A tryptophan juts from one strand of the target, a DUF2188 domain-containing protein from Luteimonas, and meets the CDR1 and CDR2 loops of the starting nanobody. All structures and binding effects here are computed predictions, not experimental findings.

Target sequence: MTQGTTHIEVWPDGEGGWTVTRDRIVDGCFNEMMAANDYASACARRAQRAGLVVTLRTLRWEPSPSAAA

Starting nanobody: QVQLVESGGGSVQAGGSLRLSCAASGNTSSIEIVGWFRQAPGKEREGVAALSILLEITYYADSVKGRFTVSLDNAKNTVYLQMNSLKPEDTALYYCAALLESYSDGTVSLRDADYWGQGTQVTVSA

Backbone model:
């Protein structure tokens, strides 16, 4: 029996905001990272309750070399 | 396998323009982001600009915003970096890098791209 999967990703939008995708489709846009993370986590929990295998991946854009830690 | 080939580097006077090309070949359908990095002698490699192929979002380092533009030609699997108003500080070896799709959990940075080109030199003289 094959268990279904879903891929949730959190992306910076290049303007200080954040975009959440599910299975490569935009699912939400947010001004703050915390809001995007909360949304993505809620999506992950709903998908897990529906019996799906869920992956959650966060992308960061950090062009400067090792900035202030 | 993905292969990245940069071209378009050269020498130009300050205030000039150059357009770099990054041609991708091989299993290009797996590429999620293509980015441009540069490294000047004695400095760490830094991100310059990047493009999310899926979302068509562009990213820029603050030092190049308004002067550089990243774009994609889907038909040729080629990403361009248009560099205008060049300064001596832009002198560096410019690399193209590609980050592939991944289906594992975690945080990923463009600095950890899966494939890198050999680089093309850009030299800006006063």
């Amino acid at each position: 029996m094959t268990q279904g999967t879903t891929h949730i990703e959190v992306w910076p939008d290049g303007e200080g905001g954040w975009t959440v995708t599910r299975d490569r489709i935009v699912d939400g846009c947010f001004n703050e990272m915390m809001a995007a993370n909360d949304y993505a986590s809620a999506c992950a929990r709903r998908a897990q309750r529906a019996g799906l295998v869920v992956t959650l991946r966060t992308l960061r854009w950090e062009p400067s070399p090792s900035a202030a830690a | 396998q993905v292969q990245l080939v940069e071209s378009g580097g050269g020498s130009v006077q300050a205030g000039g323009s150059l357009r770099l090309s990054c041609a991708a070949s091989g299993n290009t359908s797996s590429i999620e982001i293509v980015g441009w990095f540069r490294q000047a002698p004695g400095k760490e490699r830094e991100g310059v600009a990047a493009l999310s192929i899926l979302l068509e979002i562009t990213y820029y380092a603050d030092s190049v915003k308004g002067r550089f533009t990243v774009s994609l030609d889907n038909a040729k699997n080629t990403v361009y970096l248009q560099m205008n108003s060049l300064k001596p500080e832009d002198t560096a070896l410019y690399y193209c890098a590609a980050l592939l799709e991944s289906y594992s959990d975690g945080t990923v940075s463009l600095r950890d791209a899966d494939y890198w080109g050999q680089g093309t030199q850009v030299t800006v003289s006063a």

Each step makes one or more swaps in the template, meaning the best nanobody so far.

## Step 1: Ile57 to Leu

Ile57 in CDR2 rests against target Asp13. The predicted outcome of swapping it for Leu is essentially unchanged affinity, so the template stays. Leu also touches Asp13, suggesting that the branching of this side chain matters little.

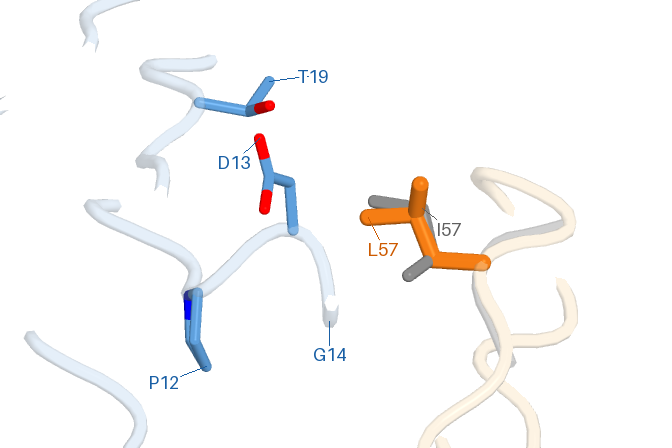
Ile57 to Leu, with the old side chain gray, the new one orange, and target Pro12, Asp13, Gly14 and Thr19 blue. These views use one predicted model apiece and draw its polar contacts as dashes; only those that persist from model to model count as bonds in the text.

## Step 2: Leu54 to Ile

Leu54 in CDR2 lies against target Arg24. Benchmarked against the template, the Ile variant ranks about equally for predicted binding and is not kept. Ile preserves the Arg24 contact, probably because it is similarly sized and nonpolar.

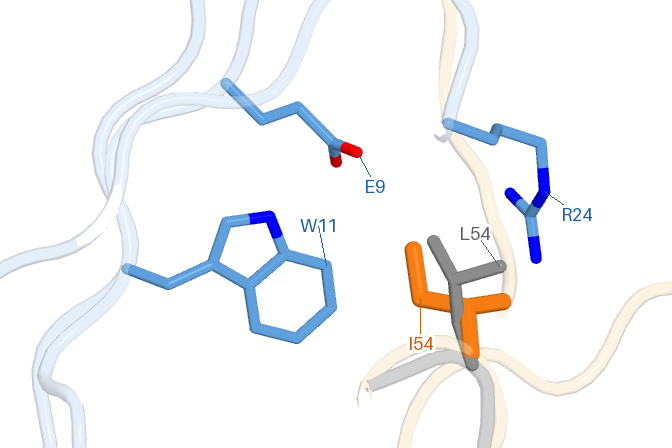
Leu54 to Ile, with target Glu9, Trp11 and Arg24.

## Step 3: Glu32 to Trp

Glu32 in CDR1 forms salt bridges with target Arg24 and Arg57, touches Trp11 and sits near the like-charged Glu9. What Trp does here is reduce predicted binding, so Glu stays. The ring contacts target Glu9, Trp11, Arg57 and Leu59, but that packing apparently cannot repay the lost salt bridges.

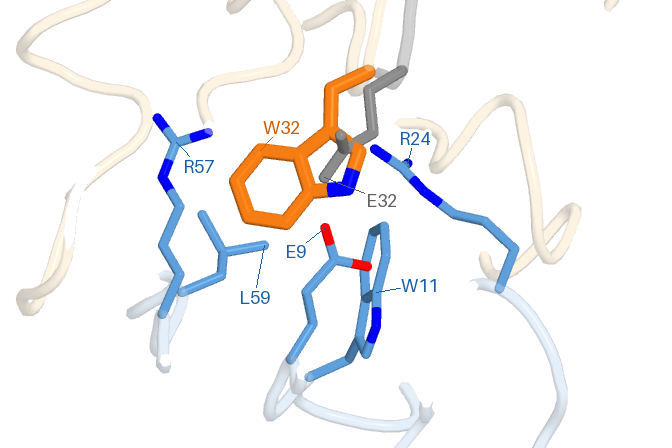
Glu32 to Trp, with target Glu9, Trp11, Arg24, Arg57 and Leu59.

## Step 4: Asp105 to Ser

Asp105 in CDR3 touches target Thr55 and hydrogen-bonds to the Leu56 backbone. The Ser variant's modelled hold on the target is firmer, and it becomes the template. Ser keeps the hydrogen bond and gives up the Thr55 contact. A small neutral group may pay less than a carboxylate to shed water beside the strand.

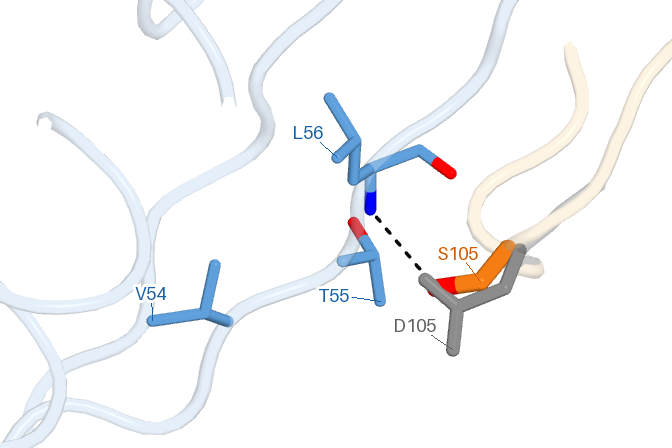
Asp105 to Ser, with target Val54, Thr55 and Leu56.

## Step 5: Ser102 to Asn

Ser102 in CDR3 makes a backbone hydrogen bond to target His7 and leans on Arg57. With Asn, predicted binding holds, and the template stays. Both contacts persist, while a new backbone hydrogen bond from binder Tyr103 to target Thr55 brings no evident benefit.

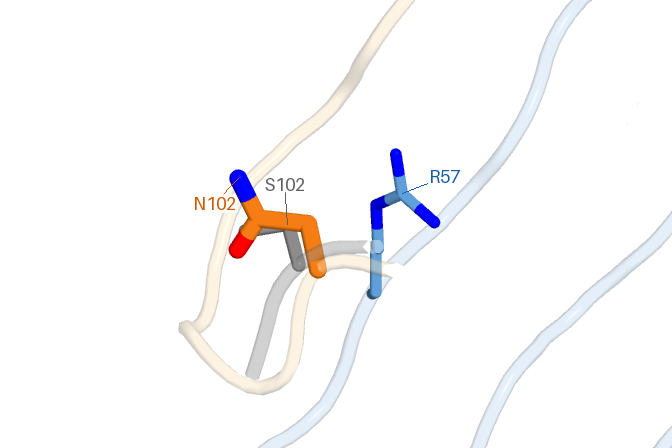
Ser102 to Asn, with target Arg57.

## Step 6: Ser105 to Arg

Ser105 hydrogen-bonds to the backbone of target Leu56. The binder with Arg here is predicted to underperform the template and is dropped. Arg bonds to the target's Val54 backbone instead, and backbone hydrogen bonds from binder Leu100 to target Arg57 and binder Ser102 to target His7 disappear. The long side chain may unsettle the loop.

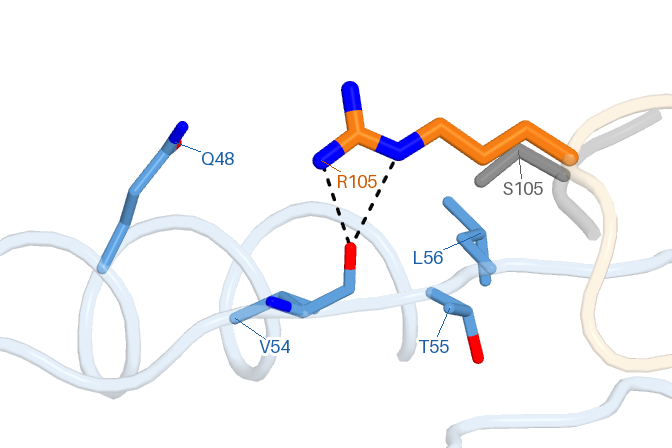
Ser105 to Arg, with target Gln48, Val54, Thr55 and Leu56.

## Step 7: Thr58 to Ser

Thr58 in CDR2 only grazes target Gly14. The predicted outcome for Ser is no real change in affinity, so Thr stays. Ser is just as peripheral, and the missing methyl group probably has little to do at the interface.

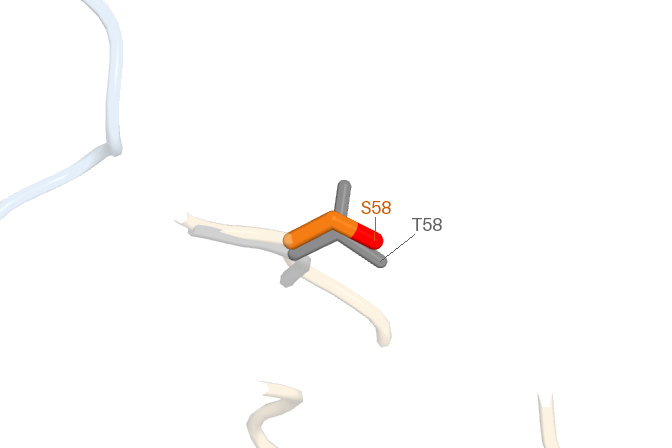
Thr58 to Ser, with no target residue close enough to draw.

## Step 8: Leu55 to Ile, Tyr103 to Val, Arg111 to Gln

Leu55 contacts target Trp11 and Thr21, Tyr103 rests on target His7, and Arg111 hydrogen-bonds to the target's Pro63 backbone. Against the template, this variant ranks lower for predicted binding and is set aside.

Ile55 retains only Trp11, Val103 just brushes target His7 and Thr55, and Gln111 bonds to the target's Glu62 backbone. Binder Ser102 also loses its bond to His7. Thinner packing is a plausible cause, but no single swap can be blamed.

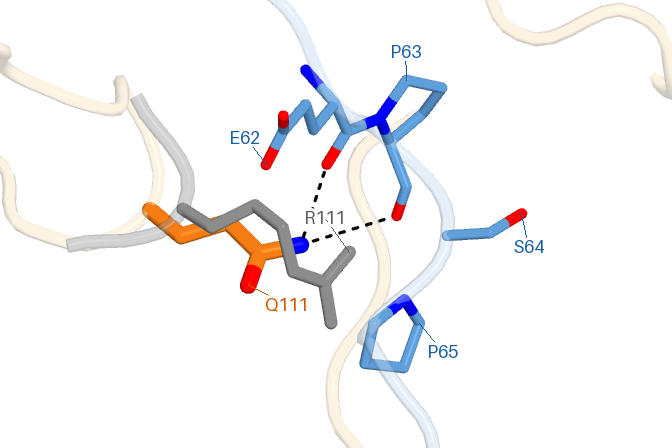
Arg111 to Gln, with target Glu62, Pro63, Ser64 and Pro65.

## Step 9: Ser105 to Ile

Ile replaces the Ser that bonds to the backbone of target Leu56. Its effect is to reduce predicted binding, so Ser stays. Ile hardly reaches Leu56, and binder Glu32 loses contact with target Trp11. The likely problem is that a hydrocarbon side chain cannot supply the hydrogen bond.

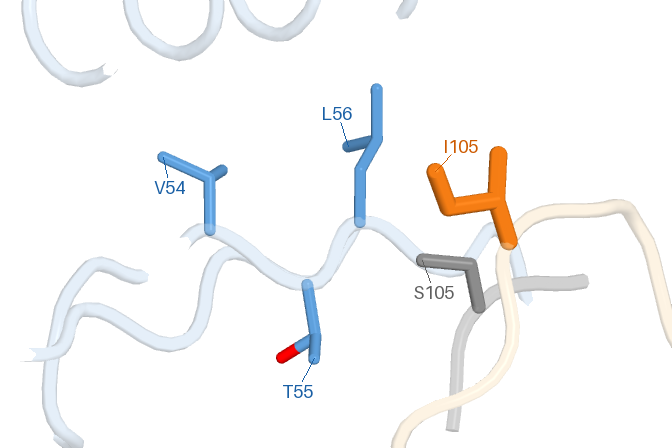
Ser105 to Ile, with target Val54, Thr55 and Leu56.

## Step 10: Ile57 to Asp, Ser104 to Thr, Thr107 to Val

Ile57 touches target Asp13, Ser104 skims target Thr55 and Arg57, and Thr107 lies against target Thr58 and Arg60. Judged against the template, this variant's modelled hold is firmer, and all three swaps carry forward.

Asp57 still touches Asp13, Thr104 adds glancing contacts with target His7 and Leu56, and Val107 keeps only Arg60. Binder Leu55 and Tyr59 gain contacts with target Thr19 and Asp13 respectively, while binder Leu110 leaves target Trp61. Val may suit this strand-like stretch of CDR3, but the contacts offer no clear explanation, and the credit cannot be divided.

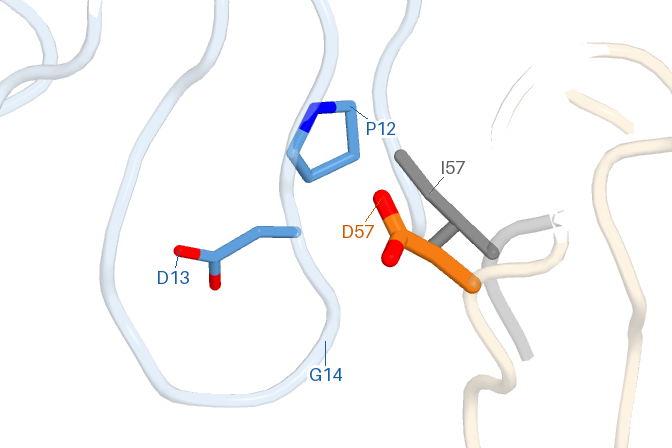
Ile57 to Asp, with target Pro12, Asp13 and Gly14.

## Step 11: Ser105 to Pro

Ser105 still hydrogen-bonds to the target's Leu56 backbone. With Pro, predicted binding worsens, and the template stays. Pro makes only faint contact with Leu56. It has neither a hydroxyl nor a backbone NH to donate, so the lost bond is again the likely cost.

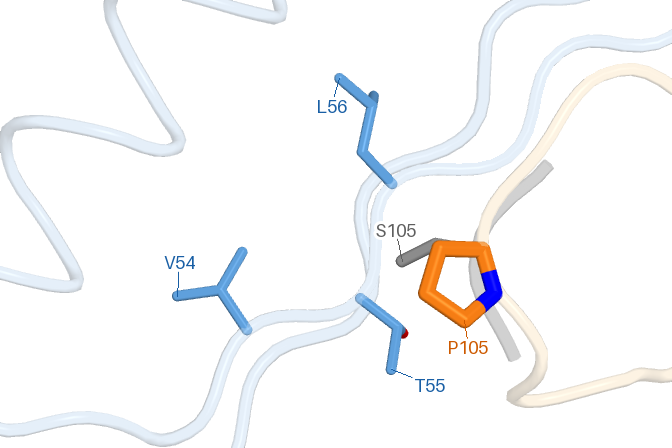
Ser105 to Pro, with target Val54, Thr55 and Leu56.

## Step 12: Glu101 to Arg

Glu101 in CDR3 lies against target Arg24 and forms a salt bridge with it. The binder with Arg here is predicted to outbind the template and replaces it. Arg101 still touches Arg24, now with like charges close together, and binder Leu54 gains contact with target Trp11. Arginines can stack, and the added packing may help, but the contacts do not fully explain this result.

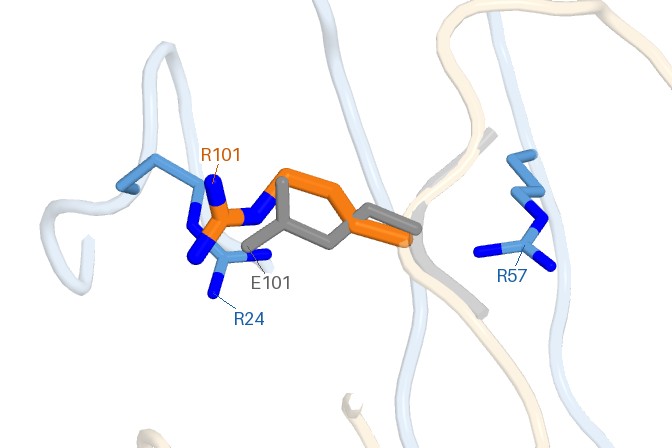
Glu101 to Arg, with target Arg24 and Arg57.

## Step 13: Ala113 to Ser

Ala113 in CDR3 has no lasting contact with the target. The predicted outcome for Ser is about the same affinity, so Ala stays. Ser finds no steady partner either, which probably explains the indifference.

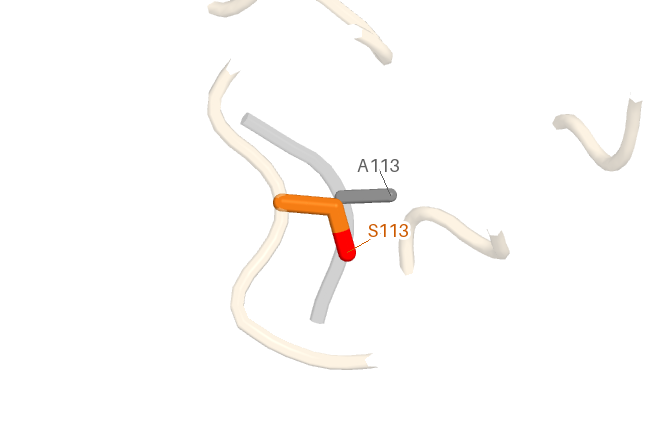
Ala113 to Ser, with no target residue close enough to draw.

## Step 14: Ala50 to His

Ala50 in CDR2 sits against target Trp61. Benchmarked against the template, the His variant ranks far lower for predicted binding and is dropped. It cannot be placed reliably on the target, so its contacts are unknown. The ring may be too large for the space beside Trp61.

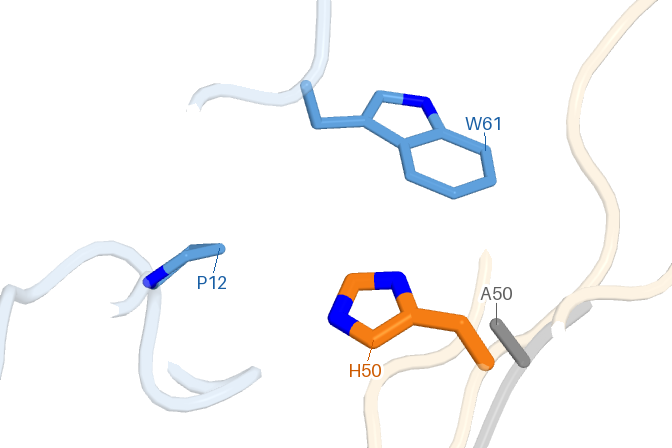
Ala50 to His, with target Pro12 and Trp61.

## Step 15: Leu54 to Asp

Leu54 now contacts both target Trp11 and Arg24. What Asp does is sharply reduce predicted binding, so Leu stays. Asp forms a salt bridge with Arg24 but leaves Trp11. Binder Glu32 loses its own bridge to Arg24, and binder Leu55 loses target Thr19. Since Ile was tolerated earlier, the position seems to need nonpolar bulk, and an acid may compete with Glu32.

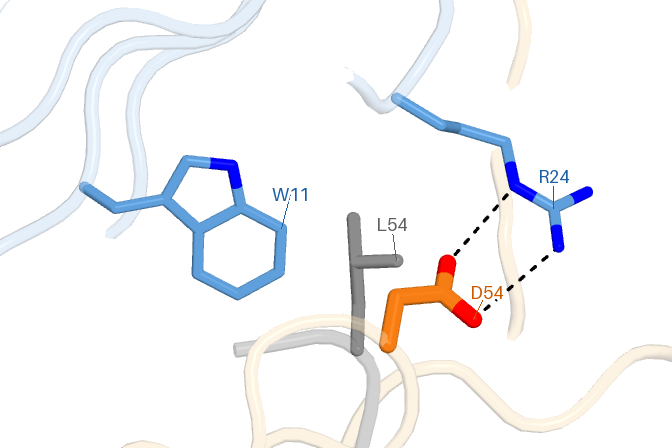
Leu54 to Asp, with target Trp11 and Arg24.

## Step 16: Glu32 to Val, Ile33 to Arg, Leu99 to Phe

Glu32 pairs with target Arg24 and Arg57, both it and Ile33 touch target Trp11, and Leu99 grazes target Arg57 and Leu59. This variant's modelled hold is far looser than the template's, and it is discarded. No dependable arrangement of the complex emerges. Lost salt bridges and crowding near Trp11 are possible causes, though the swaps' effects cannot be separated.

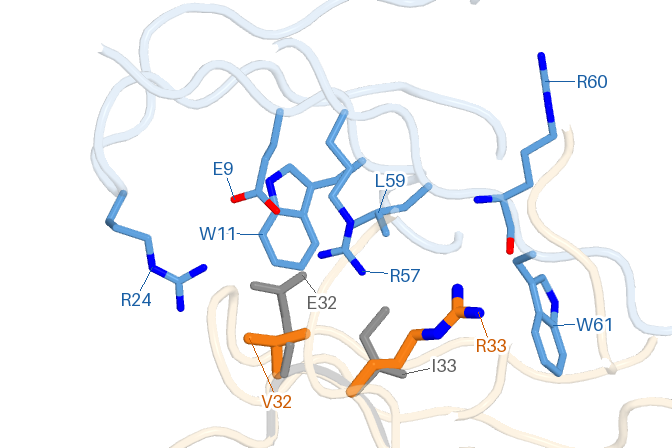
Glu32 to Val and Ile33 to Arg, laid onto the template's pose, with target Glu9, Trp11, Arg24, Arg57 and Leu59 among the residues drawn.

## The resulting design

The best design overall: QVQLVESGGGSVQAGGSLRLSCAASGNTSSIEIVGWFRQAPGKEREGVAALSILLEDTYYADSVKGRFTVSLDNAKNTVYLQMNSLKPEDTALYYCAALLRSYTSGVVSLRDADYWGQGTQVTVSA

It carries Ile57 to Asp, Glu101 to Arg, Ser104 to Thr, Asp105 to Ser and Thr107 to Val. Its predicted binding is far better than the starting nanobody's, with moderate confidence in the modelled interface.

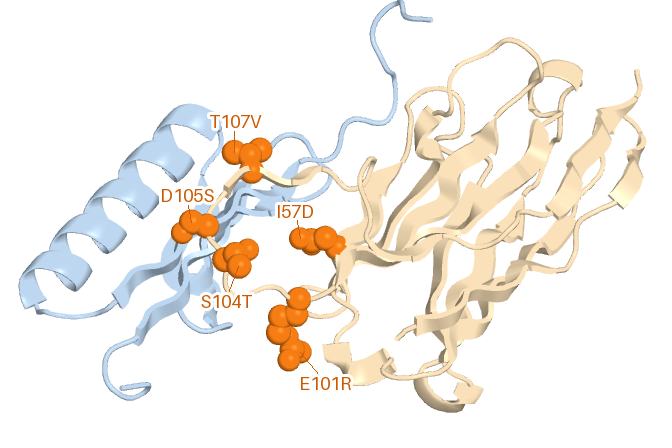
The final complex, with the target pale blue, the binder pale orange and side chains that differ from the start as orange spheres.

## What this target wants

Around target Trp11, the predictions favor nonpolar packing from binder Ile33, Leu55 and an aliphatic residue at 54, with Glu32 bridging target Arg24 and Arg57. Beside target Trp61, they favor a small residue at binder position 50. Binder Tyr59 also contacts that ring, though it is never varied.

In CDR3, Gly106, Val108 and Leu110 pair backbone to backbone with the target strand from Leu56 to Arg60. Nearby, the predictions favor a small, neutral hydrogen-bonding residue at binder position 105 and Arg over Glu at 101. Binder Asp57, Thr104 and Val107 are supported only as a set.

The predictions disfavor Trp at binder position 32, His at 50, Asp at 54, and Arg, Ile or Pro at 105. Charge matching alone is a poor guide near target Arg24, where a salt bridge has to be weighed against the packing and neighbouring bonds that change with it.